A tryptophan on a helix is the most distinctive residue of this site on the target, a STAS domain protein from Planctomycetota. Aliphatic and acidic side chains surround it, and the binder facing them is a nanobody (VHH). All structures are computed, and the binding changes come from a model's assessment of those interfaces rather than from measurement.

Target sequence: MVTTTTQGAVAVLAVDAPLNAESSDALRSAVEALPRIGRPQLVIDLSGVPLIDSAGCEALLDVRDSVCDIGGACCLAGVAPLCRDILWAAGLDEGFDVFQGTKEAVASYAR

Starting nanobody: QVQLQESGGGLVQPGGSLRLSCAASGTISSILIMGWYRQAPGKERELVASIIKGDRTRYAESVEGRFTISRDNVKNTLYLQMNSLKPEDTAMYYCRDLLRDSWGQGTQVTVSS

Here is the predicted structure of the unmutated complex.
């Protein structure tokens, strides 16, 4: 459902399910479990997510805010067309940098 | 299970107006996110207007100020009021529950000079 990997200093959280209340709790728990080493650099990989509901939108904002509050950064990768439209309709599109895939998203932190 | 059917398209001159309707077979107020998409010939479908539960609306920049999305929960109908129509608005228009994975037949809007 939520898989955590690390690429250098970047944490990649991959969601492999619809982003709803259950998977959102898993996502929040995965973020809370990350090592508190420096400023977190986070990629949320949505390539396995076919659908995002209102709970999912709230979770994305919560994670971004929690990471940014401690000086880190958070971006999205692999957003499918339907999820892109949902994020736009919900007004979240302007709150995240979005990358085609995790490779590009991780590379953004090397600058 | 809400089924949606578009109507109200037609041929109109530039500067004209049309109102599209989207009749729902079930309770429209239970739908979290609804929207109007359009697809011009040779182009991908694009979301041009959306309305969420609680009646917050959003518009693509290309139609903002000219199009108005609304819904009537008593009549179970979603509307798109299109004013100041331009030839580039020519497209097949679809209403959609964004959380569903199917498309209806749509309604054709043609703006000819």
């Amino acid at each position: 459902m939520v898989t955590t990997t690390t690429q250098g200093a970047v944490a990649v959280l991959a969601v492999d399910a619809p982003l709803n209340a259950e998977s959102s709790d898993a996502l929040r728990s995965a973020v809370e479990a990350l090592p508190r080493i420096g400023r977190p650099q986070l990629v949320i990989d949505l390539s396995g997510v076919p659908l995002i509901d209102s709970a999912g939108c709230e979770a994305l904002l919560d994670v971004r805010d929690s990471v940014c509050d401690i000086g880190g950064a958070c971006c999205l990768a692999g957003v499918a067309p339907l999820c892109r439209d949902i994020l736009w309709a919900a007004g979240l599109d302007e709150g995240f940098d979005v990358f085609q895939g995790t490779k590009e998203a991780v590379a953004s932190y090397a600058r | 299970q809400v089924q949606l059917q578009e109507s109200g398209g037609g041929l109109v001159q530039p500067g004209g107006s049309l109102r599209l309707s989207c009749a729902a077979s079930g309770t429209i107020s239970s739908i979290l996110i609804m929207g109007w998409y359009r697809q011009a010939p040779g182009k991908e479908r694009e979301l041009v207007a959306s309305i969420i539960k609680g009646d917050r609306t959003r518009y693509a920049e290309s139609v903002e100020g000219r199009f108005t999305i609304s819904r009537d929960n008593v009549k179970n109908t979603l509307y798109l009021q299109m004013n100041s129509l331009k030839p580039e608005d020519t497209a097949m228009y679809y209403c959609r529950d964004l959380l569903r994975d199917s498309w209806g037949q749509g309604t054709q809007v043609t703006v000819s000079s």

Numbering is sequential along each chain, not by an antibody scheme. Substitutions are always in the binder and are made on the parent, the best design up to that step. At the start, binder framework residue Y37 hydrogen-bonds to target D85, while framework L47 lies against target D85 and W88. The binder's CDR2 reaches target W88, A89, D93 and E94, and its CDR3 covers target D85 and I86.

Step 1 combines R58K and L98S, and this variant is predicted to be strongly affinity-reducing. In the parent, binder R58 (CDR2) lies along target W88, hydrogen-bonds to its backbone and forms salt bridges with target D93 and E94. Binder L98 (CDR3) rests on target D85 and I86. The variant cannot be placed reliably. Lysine keeps the charge, so the nonpolar surface lost with serine is the likelier cause.

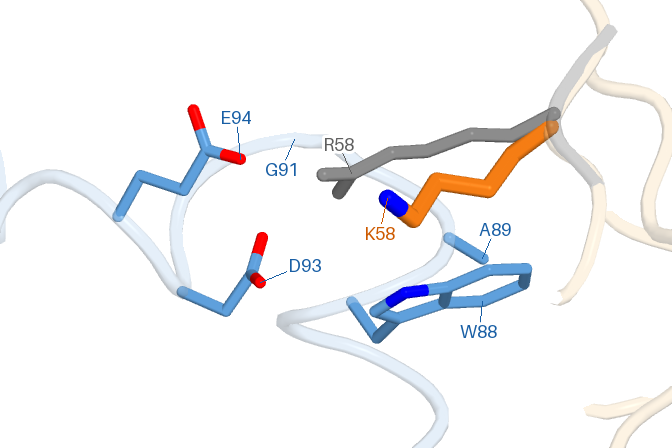
R58K laid onto the parent's pose near target W88, D93 and E94, with the old side chain gray, the new one orange and target residues blue. Throughout, dashed lines are the polar contacts of just the one model drawn; the text follows the consensus of the predictions, so the two can differ.

Step 2 introduces R58Q and L98N. Relative to the parent, the pair is predicted to bind far worse, and its pose is uncertain. Glutamine cannot form salt bridges with target D93 and E94, and asparagine offers a polar amide to target I86. Either could account for the loss.

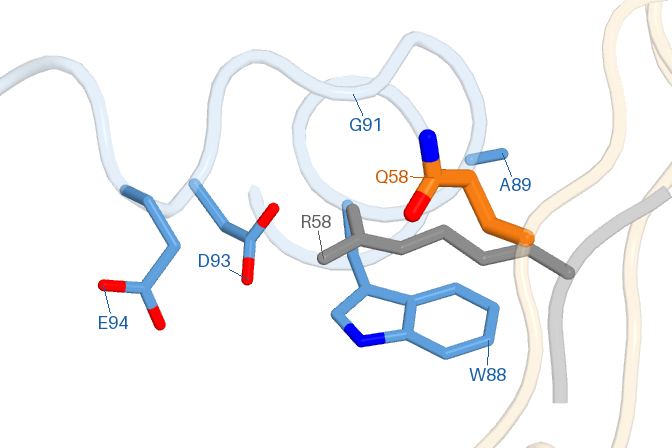
R58Q with target W88, D93 and E94.

In step 3, as long as S50D and L98I are included, the binder is expected to underperform the parent by a wide margin. Binder S50 (CDR2) sits against target A89, where aspartate would bring a charge up to a methyl group. Isoleucine keeps position 98 nonpolar but branches nearer the backbone. No dependable pose emerges to separate these effects.

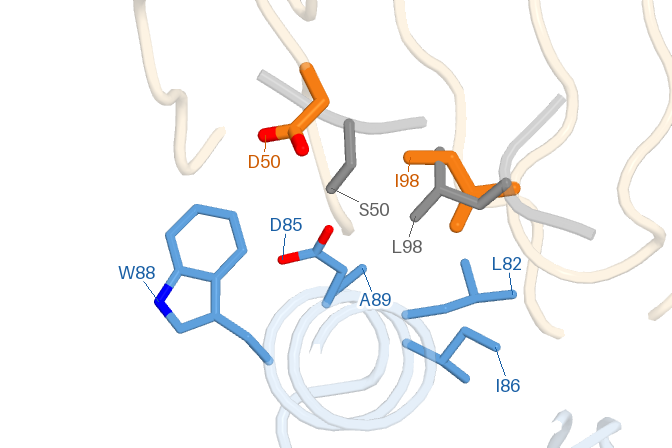
L98I and S50D with target D85, I86, W88 and A89.

In step 4, predicted affinity following L32A and I52N, with the parent as reference, decreases. Binder L32 (CDR1) only grazes target S54, and binder I52 (CDR2) only grazes target A89. Both substitutions remove nonpolar bulk at the rim, but such light contacts explain little, and the variant's placement is unresolved.

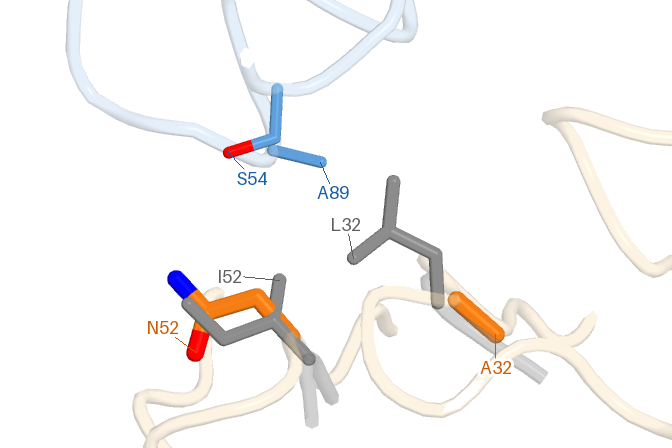
L32A and I52N with target S54 and A89.

At step 5, the R96K and L98V variant is modelled as affinity-reducing. Binder R96 (CDR3) has just a glancing contact with target L82, and lysine retains its charge. Valine may be too short to reach target D85 and I86 as leucine does, although no reliable pose is available to check this.

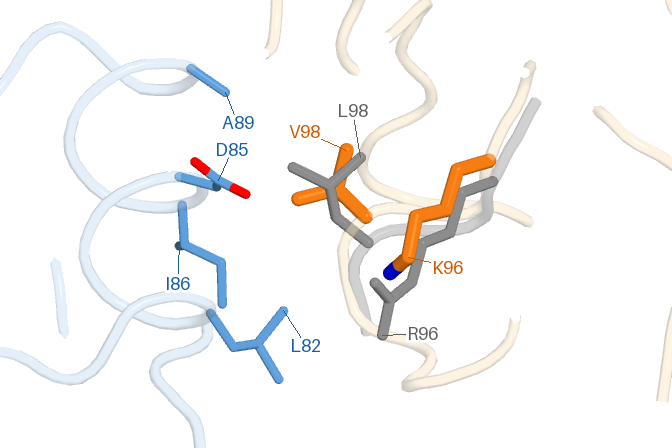
L98V and R96K with target L82, D85 and I86.

Step 6 pairs S50A with R96L, which together are predicted to bind worse than the parent. Alanine and leucine might seem suited to target A89 and L82, respectively, yet the model settles on no arrangement. Nonpolar character alone appears insufficient for this pair of positions.

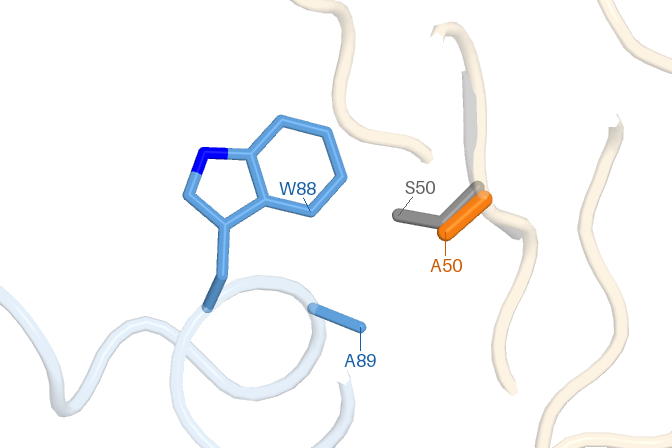
S50A with target W88 and A89.

In step 7, with I52L and L99F included, the binder is expected to outbind the parent. Binder L99 (CDR3) contacts only target I86, whereas phenylalanine keeps that contact and extends to target I52, D53 and S54. Binder L52 brushes target A89 and A90. Elsewhere, binder I33 (CDR1) gains target A90, and binder L98 loses target D85. The broad ring bridging helix and loop plausibly drives the gain, though it is not tested alone. Both substitutions are carried forward.

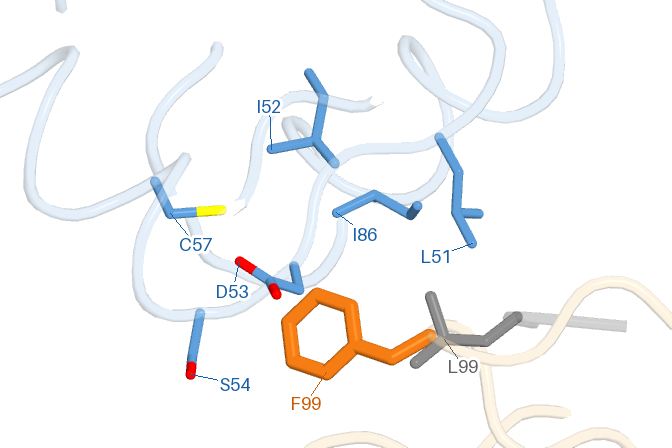
L99F with target I52, D53, S54 and I86.

In step 8, computed affinity following R56K and R58K increases over the parent. Binder position 56 (CDR2) has no stable target contact with either residue. Binder K58 preserves the contact with target W88, the hydrogen bond to its backbone and the salt bridge to target D93, but gives up target E94. Binder S50 also loosens from target A89. The contacts do not explain the gain, but lysine is evidently tolerated at 58, which supports suspecting L98S in step 1. This variant becomes the parent.

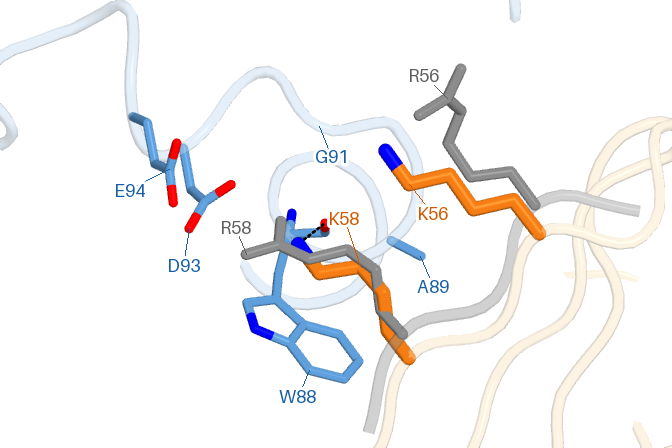
R58K and R56K with target W88, D93 and E94.

At step 9, the I33H and F99I variant is predicted to be strongly affinity-reducing. In the parent, binder I33 covers target A89 and A90, and binder F99 spans target I52, D53, S54, C57 and I86. Histidine brings a polar ring to the alanines, and isoleucine lacks phenylalanine's reach. Both may matter, but the variant has no trustworthy pose.

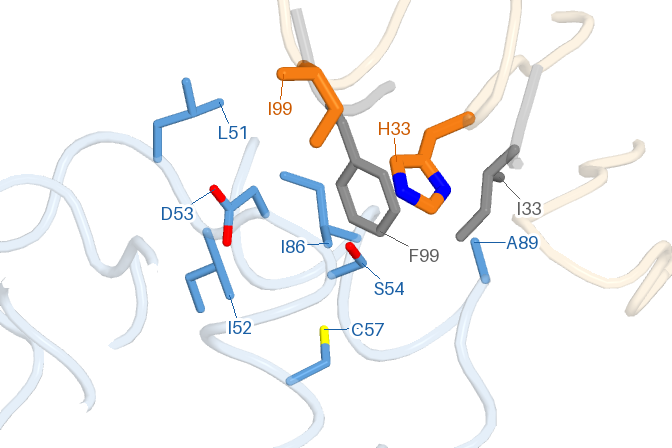
F99I and I33H with target I52, D53, S54, C57, I86 and A89.

Step 10 applies K58R and R96T, and relative to the parent the pair is predicted to bind worse. Binder R58 makes the same contacts as lysine, without regaining target E94. Binder R96 lies against target L82 in this parent, and the shorter threonine loses that contact. This may underlie the decline, even though binder D101 (CDR3) closes on target L82 and binder S50 returns to target A89.

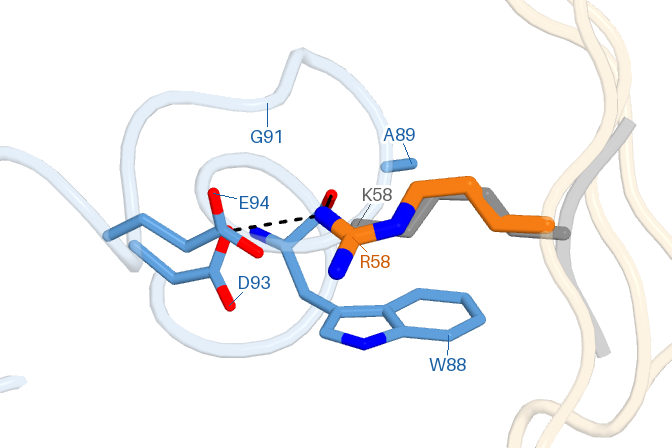
K58R with target W88, D93 and E94.

In step 11, as long as S50D and K58L are included, the binder is expected to fall far behind the parent. Leucine can supply neither the side-chain hydrogen bond to the target W88 backbone nor the salt bridge to target D93. Aspartate at 50 adds negative charge facing an already acidic site. These remain inferences, since the binding geometry is undetermined.

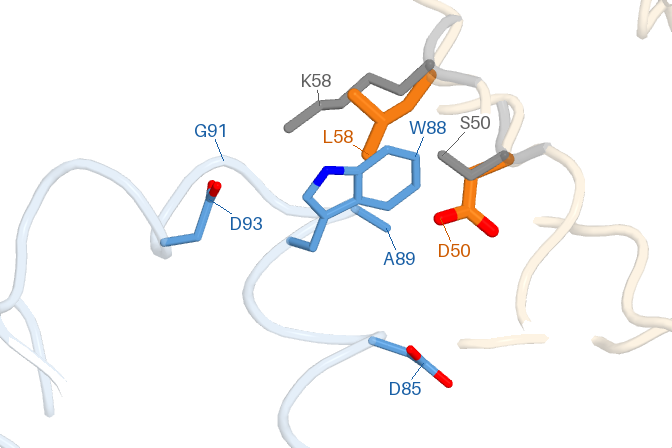
K58L and S50D laid onto the parent's pose near target D85, W88, A89 and D93.

In step 12, modelled affinity following Y59W and D101G decreases sharply from the parent. Binder position 59 (CDR2) skims target W88 with either ring, and glycine removes only a faint contact between binder D101 and target L51. These small differences do not explain so large a drop. A more flexible CDR3 is one possibility.

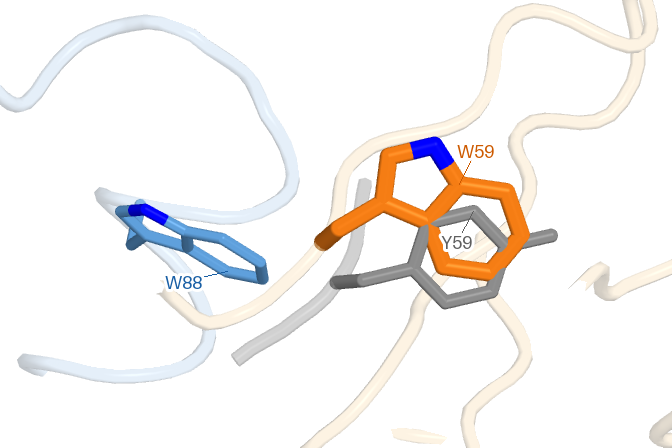
Y59W with target W88.

At step 13, the L32P and F99L variant is predicted to be affinity-reducing. Proline at 32 keeps the marginal contact with target S54. Leucine at 99 retains target D53 and I86 but loses target I52, S54 and C57. Binder I33 also leaves target A90, and binder R96 leaves target L82. The smaller footprint agrees with steps 7 and 9 in suggesting that position 99 benefits from an aromatic ring.

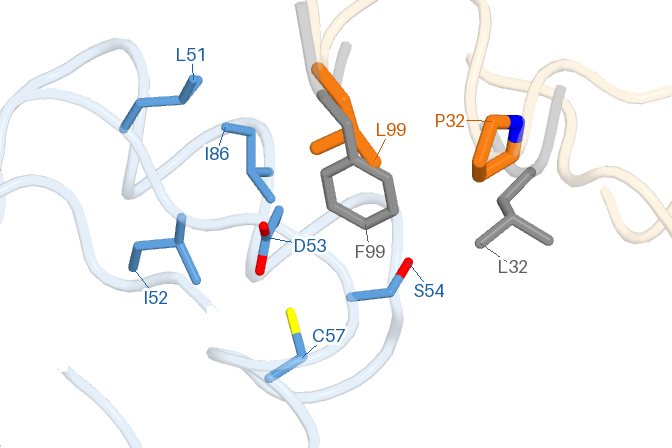
F99L and L32P with target I52, D53, S54, C57 and I86.

Step 14 introduces I33L and L52Y, which together are predicted to bind better than the parent. Binder L33 keeps target A89 and exchanges target A90 for I86. Binder Y52 settles onto target A90, whereas leucine only brushed target A89. In addition, binder S50, L98 and D101 engage target A89, D85 and L82, respectively. The two side chains appear to cover the helix in complementary fashion, and both are retained.

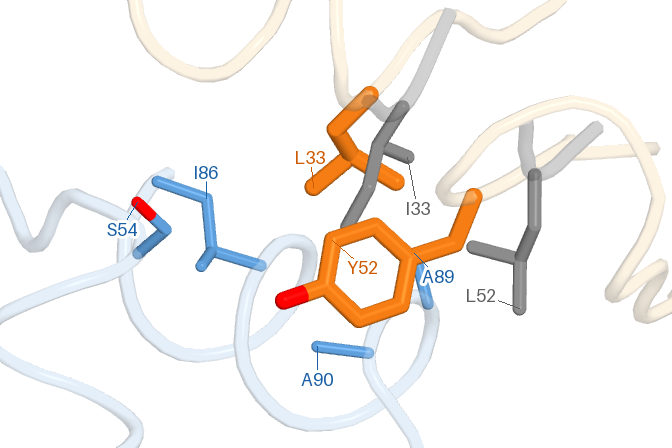
I33L and L52Y with target I86, A89 and A90.

In step 15, with S50F and K58L included, the binder is expected to trail the parent by far. A phenyl ring may not fit where binder S50 meets target A89, and leucine again removes the polar groups that binder K58 offers to target W88 and D93. The complex cannot be modelled with confidence.

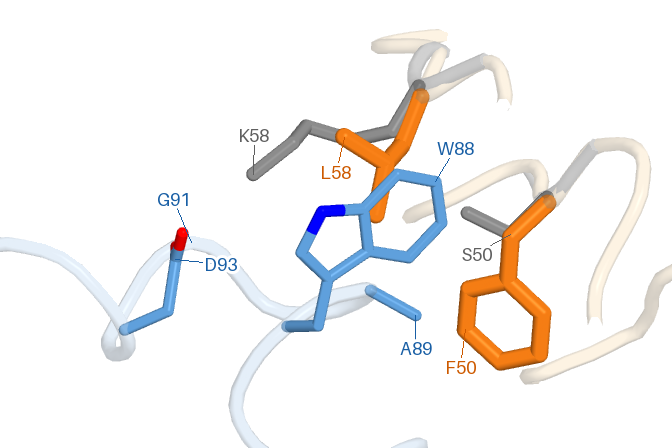
K58L and S50F laid onto the parent's pose near target W88, A89 and D93.

In step 16, predicted affinity following S50D and Y59A falls steeply relative to the parent, and the pose is poorly defined. Binder Y59 contacts target W88 only lightly, although its ring may support CDR2. Aspartate beside target A89 now accompanies large losses with different partners, which implicates it without isolating it.

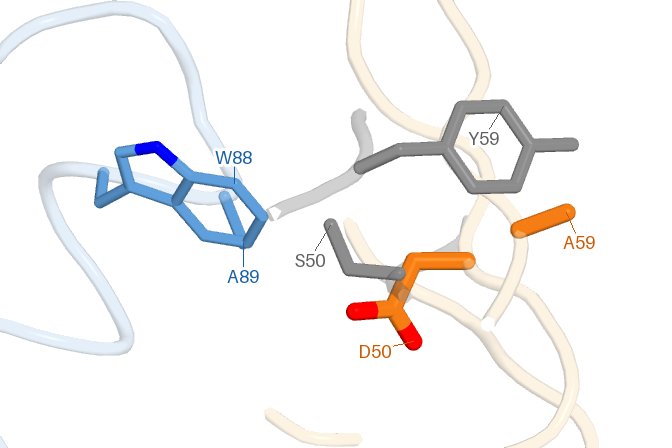
S50D and Y59A with target W88 and A89.

At step 17, the S50R and Y59V variant is modelled as strongly affinity-reducing. Arginine complements the site's charge but probably has little room against target A89, while valine removes the ring next to target W88. No reliable pose results. Because alanine also accompanies a loss at 50, crowding is unlikely to be the whole story there, and the serine hydroxyl may have a role.

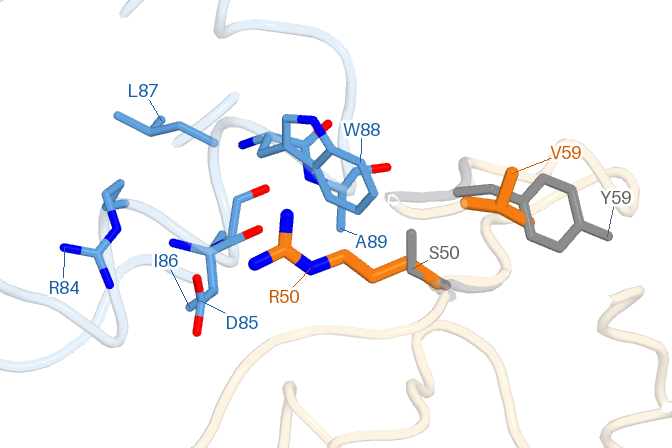
S50R and Y59V laid onto the parent's pose near target D85, W88 and A89.

The best design is that of step 14, which differs from the start by I33L, I52Y, R56K, R58K and L99F. It is predicted to bind far better than the starting nanobody, and its interface is modelled with confidence.

Final nanobody: QVQLQESGGGLVQPGGSLRLSCAASGTISSILLMGWYRQAPGKERELVASIYKGDKTKYAESVEGRFTISRDNVKNTLYLQMNSLKPEDTAMYYCRDLFRDSWGQGTQVTVSS

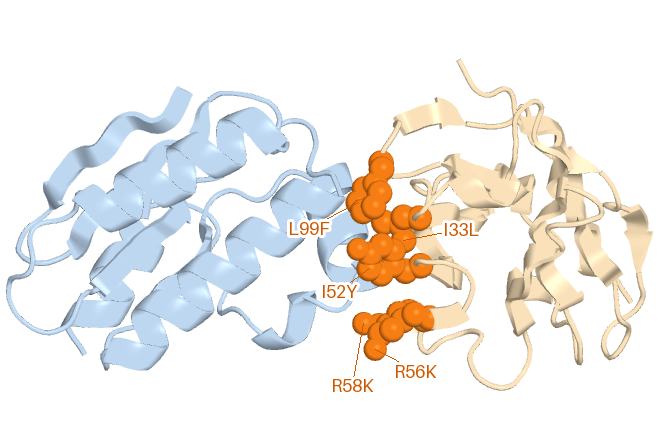
The final complex, with the target pale blue, the binder pale orange and side chains that differ from the start shown as orange spheres.

For this target, the predictions favor close nonpolar coverage of the helix around I86, A89 and A90, held between polar anchors. On one side, binder Y37 hydrogen-bonds to target D85, with binder L47 alongside, though neither is varied here. On the other, a long cationic side chain at binder 58, lysine in the best design, lies along target W88, bonds to its backbone and pairs with target D93. Between and beside these, the favored binder residues are leucines at 33 and 98 over target I86, serine at 50 against target A89, tyrosine at 52 over target A90, and phenylalanine at 99 reaching target I52, D53 and S54.

The predictions disfavor a neutral residue at binder 58, charge or bulk at 50, polar or beta-branched residues at 98, and aliphatic replacements for the ring at 99. They also favor leaving binder L32, Y59, R96 and D101 in place. Because every substitution is tested with a partner, these preferences are inferred from pairs, and are firmest where they recur across steps.